Designing a helical minibinder against a bacterial lipoyl-binding domain

A protein surface crowded with glutamates poses a chemical problem: carboxylates are well solvated, and a partner that covers them must make up for the water it displaces. The target here, a bacterial lipoyl-binding domain-containing protein, presents such a site, with valines and a lysine among the acidic residues of its strands and loops.

Target sequence: MAVELVMPKLGLTMEEGSVVRWLKNEGDRIEKGEPILVVETEKVEYEVESPATGVVKQVIGQVEQVFPVGGVLAIIEEG

Starting 75-residue minibinder: LEMMIGSMERLRRAKRRFLRGGNPEGMLDLINFKKKAVARFYEDDPEHREIYARFYEEILRIEEEALREIARMRQ

Computed backbone of the complex, before any changes:
Amino acid sequence: MAVELVMPKLGLTMEEGSVVRWLKNEGDRIEKGEPILVVETEKVEYEVESPATGVVKQVIGQVEQVFPVGGVLAIIEEG
Amino acid sequence: LEMMIGSMERLRRAKRRFLRGGNPEGMLDLINFKKKAVARFYEDDPEHREIYARFYEEILRIEEEALREIARMRQ
């Protein structure tokens, strides 16, 4: 089952963030709650955790690319 | 302060990458995002305001370079 990893809302006024670096690559296994990438907001860097256990099927967000809250950053194949 | 030092280093790298053949829309989005971040730090960390002001000036110079390259690409 494909699960979308999205740019999370990390603060009440946050509207967007940028990708700092990926901690996993396409094809890697990941556990729910395990850090998958670092994002930057206007105030903090934050390690975003995987929403699901499975395999990183696709990395969509490019390093230094800006995404709105809810923008899809990766696809995880659950299982 | 340290977060913004790192953030500026990443912006400088992104500019170099852009000048070698990057996406104009993505570069401008990043520049605007960094402007907002530095402005927020300027307001929230008054102890280091002079440093954030210099970062903002650097972002403006990076923006000028990017805009010149974008204009060149459109010719």

The binder meets the site with its first two helices. Each variant is made from, and compared with, the best design so far, called the baseline, and substitutions always refer to the binder. All structures and binding effects are computed, and only experiments could confirm them.

1. A14R+E57R changes Ala14 in helix 1, which rests against target Glu64, and Glu57 in helix 3, which has no persistent target contact. The variant ranks worse. Arg14 hydrogen-bonds to the Glu64 backbone, while binder Asp29 loses contact with target Val66. Neither substitution can be blamed separately here.

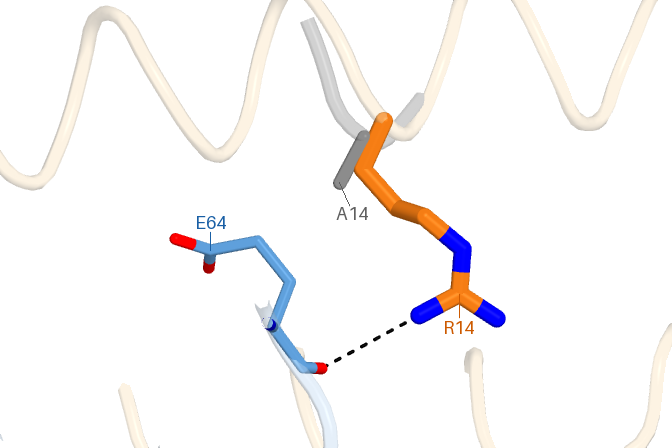
A14R beside target Glu64, with the old side chain gray, the new one orange and target residues blue. Each close-up shows one of several predicted models, with close polar atoms joined by dashes; only those that persist from model to model count as bonds in the text.

2. D29R reverses the charge of Asp29, a helix 2 residue lying against target Val66. It is predicted to boost binding and enters the baseline. Arg29 touches the same valine and forms no salt bridge, so the benefit probably reflects longer-range attraction to the acidic surface.

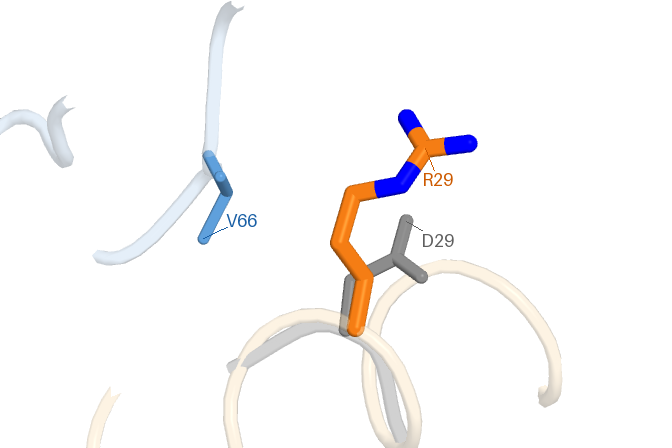
D29R next to target Val66.

3. S7N replaces the helix 1 serine that hydrogen-bonds to target Glu40. The variant ranks far worse, and its position on the target cannot be reliably modelled. The larger amide may not fit where the small hydroxyl reaches the carboxylate.

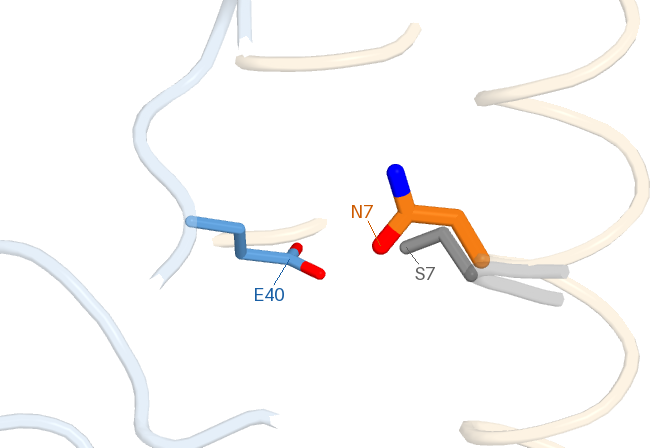
S7N with target Glu40.

4. R29I+K34R alters Arg29, which touches target Val66, and Lys34 in the same helix, which forms salt bridges with target Glu40 and Glu64. A much weaker binder is expected. No dependable complex emerges; lost charge at 29 or a bulkier cation at 34 could be responsible.

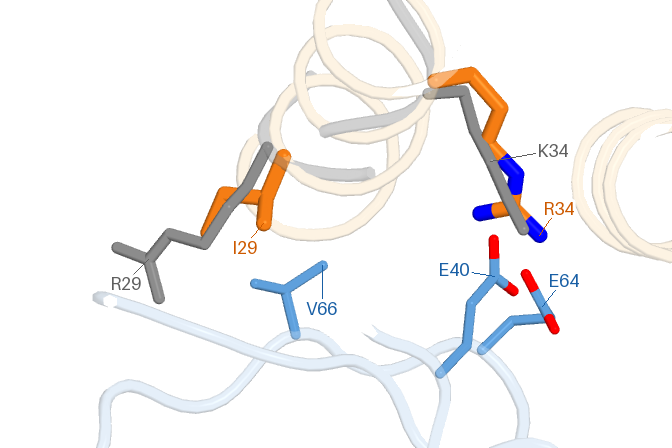
R29I+K34R overlaid on the baseline pose, with target Glu40, Glu64 and Val66.

5. G26P+A37K changes two helix 2 residues: Gly26, without lasting target contact, and Ala37, which sits against target Glu42. The pair ranks better, and both are carried forward. Lys37 retains that contact, forms a salt bridge with target Glu40 and hydrogen-bonds to the backbone of target Thr41, although binder Met3 loses contact with target Glu40 and Lys43. The lysine offers a plausible explanation, but Pro26, still off the interface, might help by stiffening the backbone.

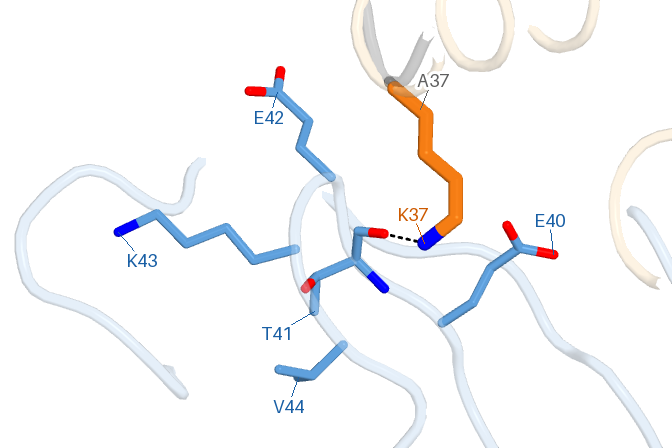
A37K alongside target residues Glu40 through Val44.

6. G6R+E9R places arginines at helix 1 positions where neither Gly6 nor Glu9 steadily contacts the target. The result is expected to be a stronger binder and becomes the baseline. Arg6 forms a salt bridge with target Glu45, whereas Arg9 finds no partner. Both the ion pair and the more positive overall charge may contribute.

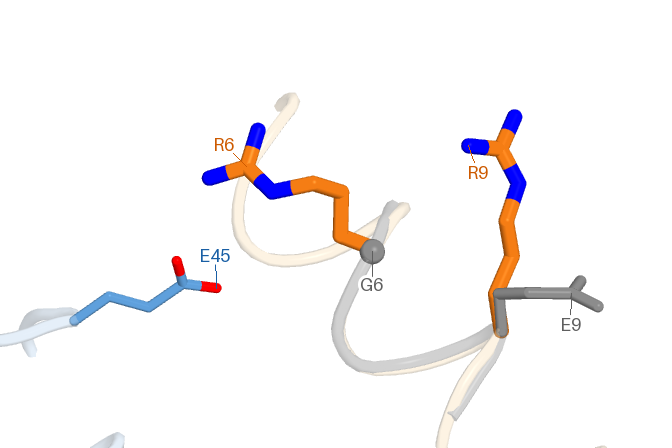
G6R+E9R with target Glu45.

7. A14R+R40V replaces Ala14, next to target Glu64, and helix 2 residue Arg40, which lies against target Lys43 despite their like charges. The combination is predicted to diminish binding sharply. With no trustworthy bound structure, the cause is unresolved, but any relief of repulsion is evidently insufficient.

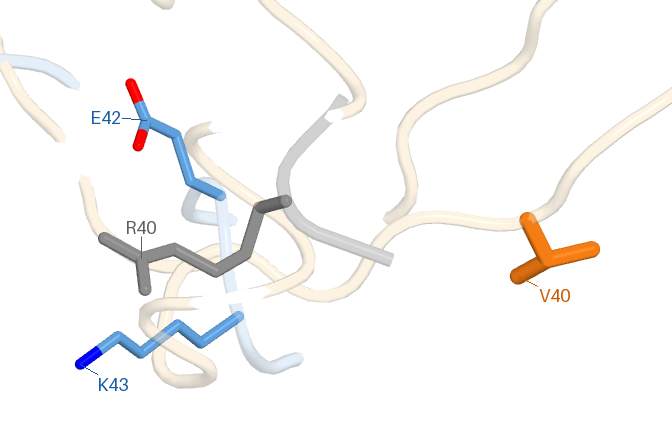
R40V superimposed on the baseline pose, near target Glu42 and Lys43.

8. L30M+F33Y modifies the hydrophobic centre of helix 2. Leu30 touches target Glu64 and Val66, while Phe33 covers target Glu16, Gly17, Ser18, Glu40, Thr41 and Val66. This variant ranks far worse and cannot be placed with confidence. The added hydroxyl may be hard to accommodate, or methionine may fit less well than leucine.

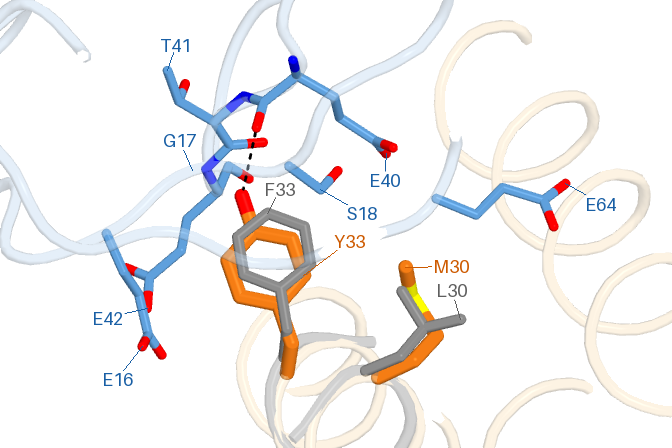
L30M+F33Y among target Glu16, Gly17, Ser18, Glu40, Thr41, Glu42 and Glu64.

9. R10D+K34G exchanges Arg10 in helix 1 and Lys34, both salt-bridged to target Glu40 and Glu64. Arg10 also pairs with target Glu45 and touches target Val20. Predicted binding falls steeply, leaving no well-defined complex. Likely causes include the lost ion pairs, an aspartate facing glutamates, and a helix loosened by glycine.

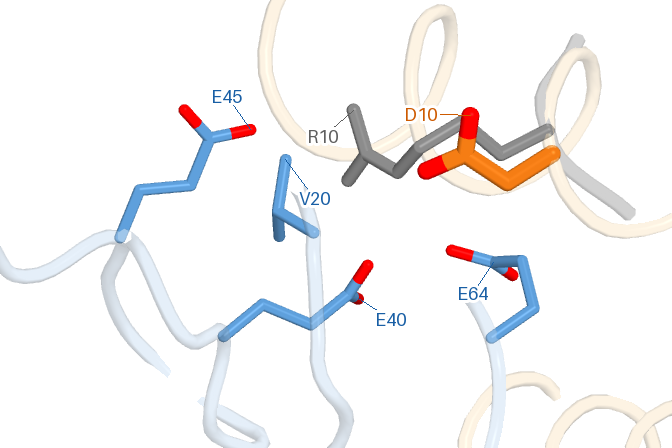
R10D laid over the baseline pose, with target Val20, Glu40, Glu45 and Glu64.

10. F33M+K37M substitutes methionine for both the ring covering target Glu16 to Ser18 and the lysine bonded to target Glu40 and Thr41. A weaker binder is expected. Much of the packing survives, but Met33 misses Glu16, Met37 makes neither polar bond, and binder Lys34 loses its bridge to target Glu64. Flexible nonpolar chains seem an incomplete substitute for the ring and amine together.

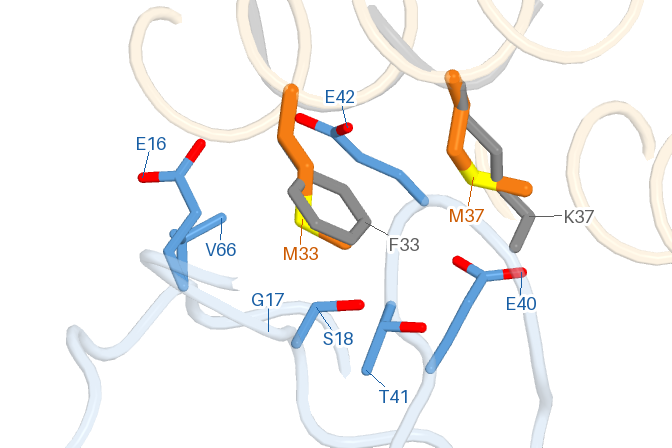
F33M+K37M with target Glu16 to Ser18, Glu40 to Glu42, and Val66.

11. A14R now appears alone, enlarging the alanine beside target Glu64. It ranks worse. Arg14 touches the glutamate without forming a salt bridge, suggesting that this position gives a long cation too little in return for its bulk.

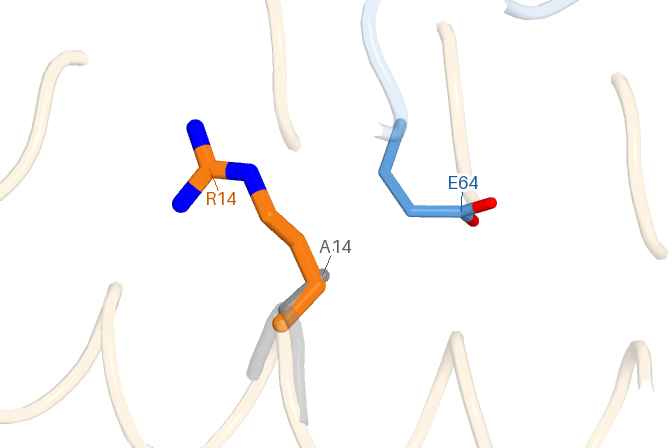
A14R and target Glu64.

12. R10Y+F33A replaces the arginine paired with target Glu40, Glu45 and Glu64, and the phenylalanine lying over target Gly17 and its neighbours. The variant is predicted to diminish binding greatly, and its placement is uncertain. Lost charge pairing and lost aromatic packing could each account for this.

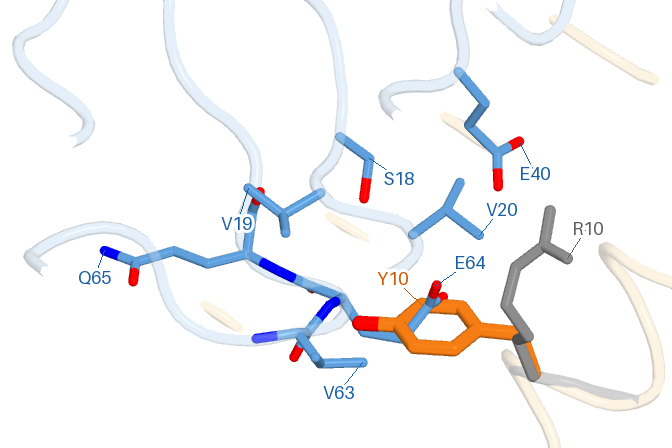
R10Y overlaid on the baseline pose, with target residues including Val20, Glu40 and Glu64.

13. R10Q+L30Q puts neutral amides in place of Arg10, amid the target's glutamates, and Leu30, against target Glu64 and Val66. The design ranks far worse. Gln10 hydrogen-bonds to the backbone of target Val19, and Gln30 to target Ser18 and the Glu64 backbone. Binder Arg13 and Arg17 now pair with Glu64, while binder Lys34 releases it. These new bonds apparently cannot replace the original salt bridges and leucine packing.

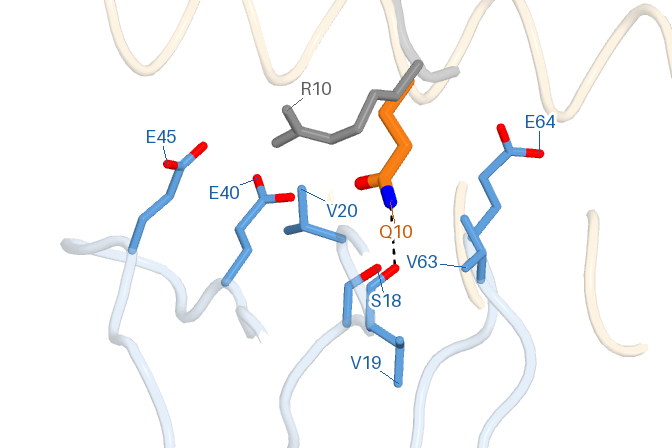
R10Q among target residues including Val19, Val20, Glu40, Glu45 and Glu64.

14. L11M+I59V changes Leu11 in helix 1, which only grazes target Glu64, and Ile59 in helix 3, outside the interface. Binding is predicted to weaken. The Met11 backbone hydrogen-bonds to Glu64, and binder Arg17 to the backbone of target Val63; these gains do not explain the result.

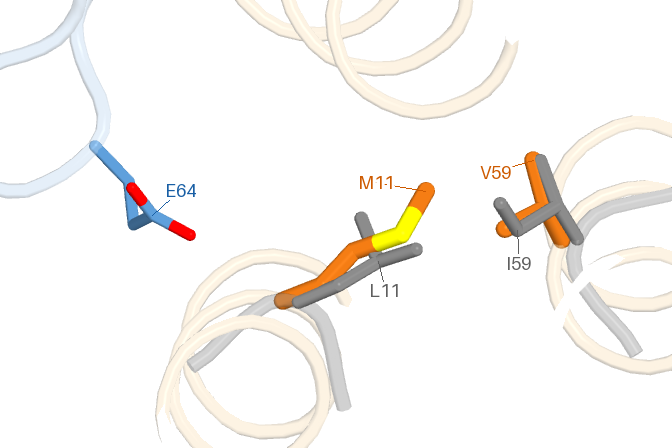
L11M+I59V with target Glu64.

15. R6Q+R29T neutralizes Arg6, paired with target Glu45, and Arg29, by now only brushing target Val66. The variant is expected to be a weaker binder. Thr29 settles against the valine, but Gln6 makes no steady contact. The missing salt bridge and reduced positive charge are plausible causes, consistent with variants 2 and 6.

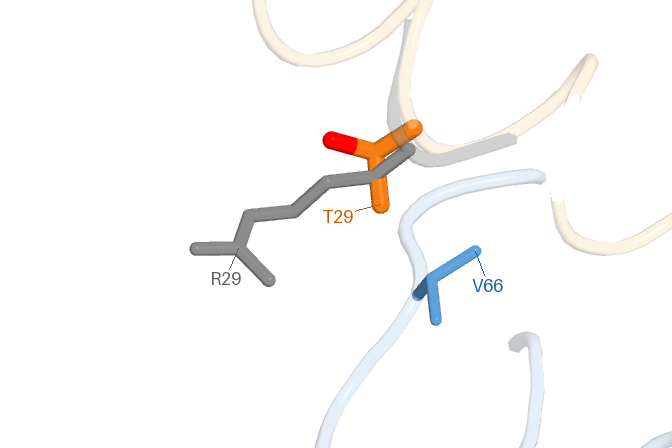
R29T beside target Val66.

16. F33W+K37R enlarges both Phe33, spread over the target patch around Gly17, and Lys37, bonded to target Glu40 and Thr41. It ranks far worse. Trp33 additionally touches target Glu42 and hydrogen-bonds to target Ser18 and Glu40, Arg37 keeps the lysine's interactions, and binder Lys36 loses contact with Glu42. Crowding is possible, but the contacts hardly explain so large a drop.

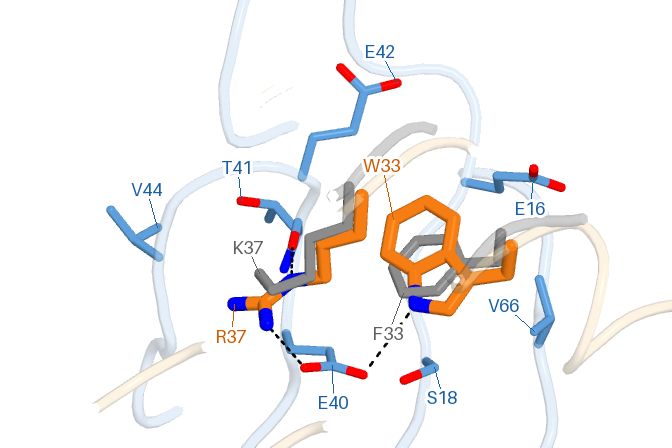
F33W+K37R with target residues including Ser18, Glu40, Thr41 and Glu42.

The best design is variant 6, which carries G6R+E9R+G26P+D29R+A37K. It ranks far better than the starting design, and its interface is confidently predicted.

Final sequence: LEMMIRSMRRLRRAKRRFLRGGNPEPMLRLINFKKKKVARFYEDDPEHREIYARFYEEILRIEEEALREIARMRQ

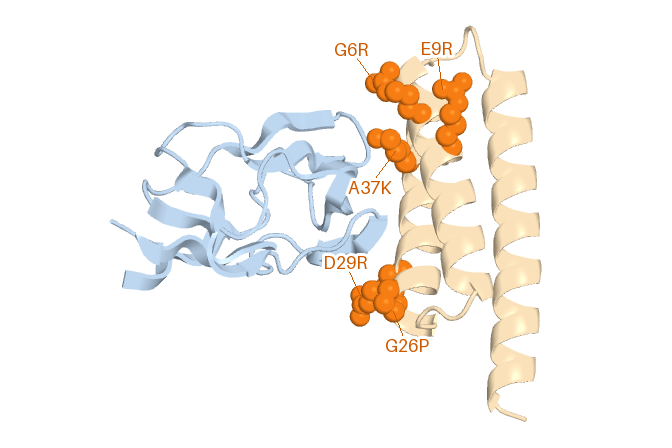
The final complex, with the target pale blue, the binder pale orange and side chains that differ from the start as orange spheres.

The predictions favor well-placed cations around a hydrophobic centre. On binder helix 1, they favor Arg10 reaching target Glu40, Glu45 and Glu64, Arg6 pairing with Glu45, a small hydroxyl at 7 for Glu40, and alanine over arginine at 14. On helix 2, Phe33 and Leu30 supply the central packing, while lysines at 34, 36 and 37 engage the target's glutamates and arginine is preferred to aspartate at 29. Binder Arg40 and Phe41 rest against target Lys43. Only positions 7, 14 and 29 are tested singly, so the other preferences rest on paired substitutions or modelled contacts alone.

The changes to avoid, by these predictions, are removing the salt-bridging cations, exchanging Ser7 for asparagine, and reshaping the region around Phe33, even conservatively. Neither extra positive charge nor extra hydrogen bonds guarantee a better rank; the side chain apparently must also have the size and reach its position allows.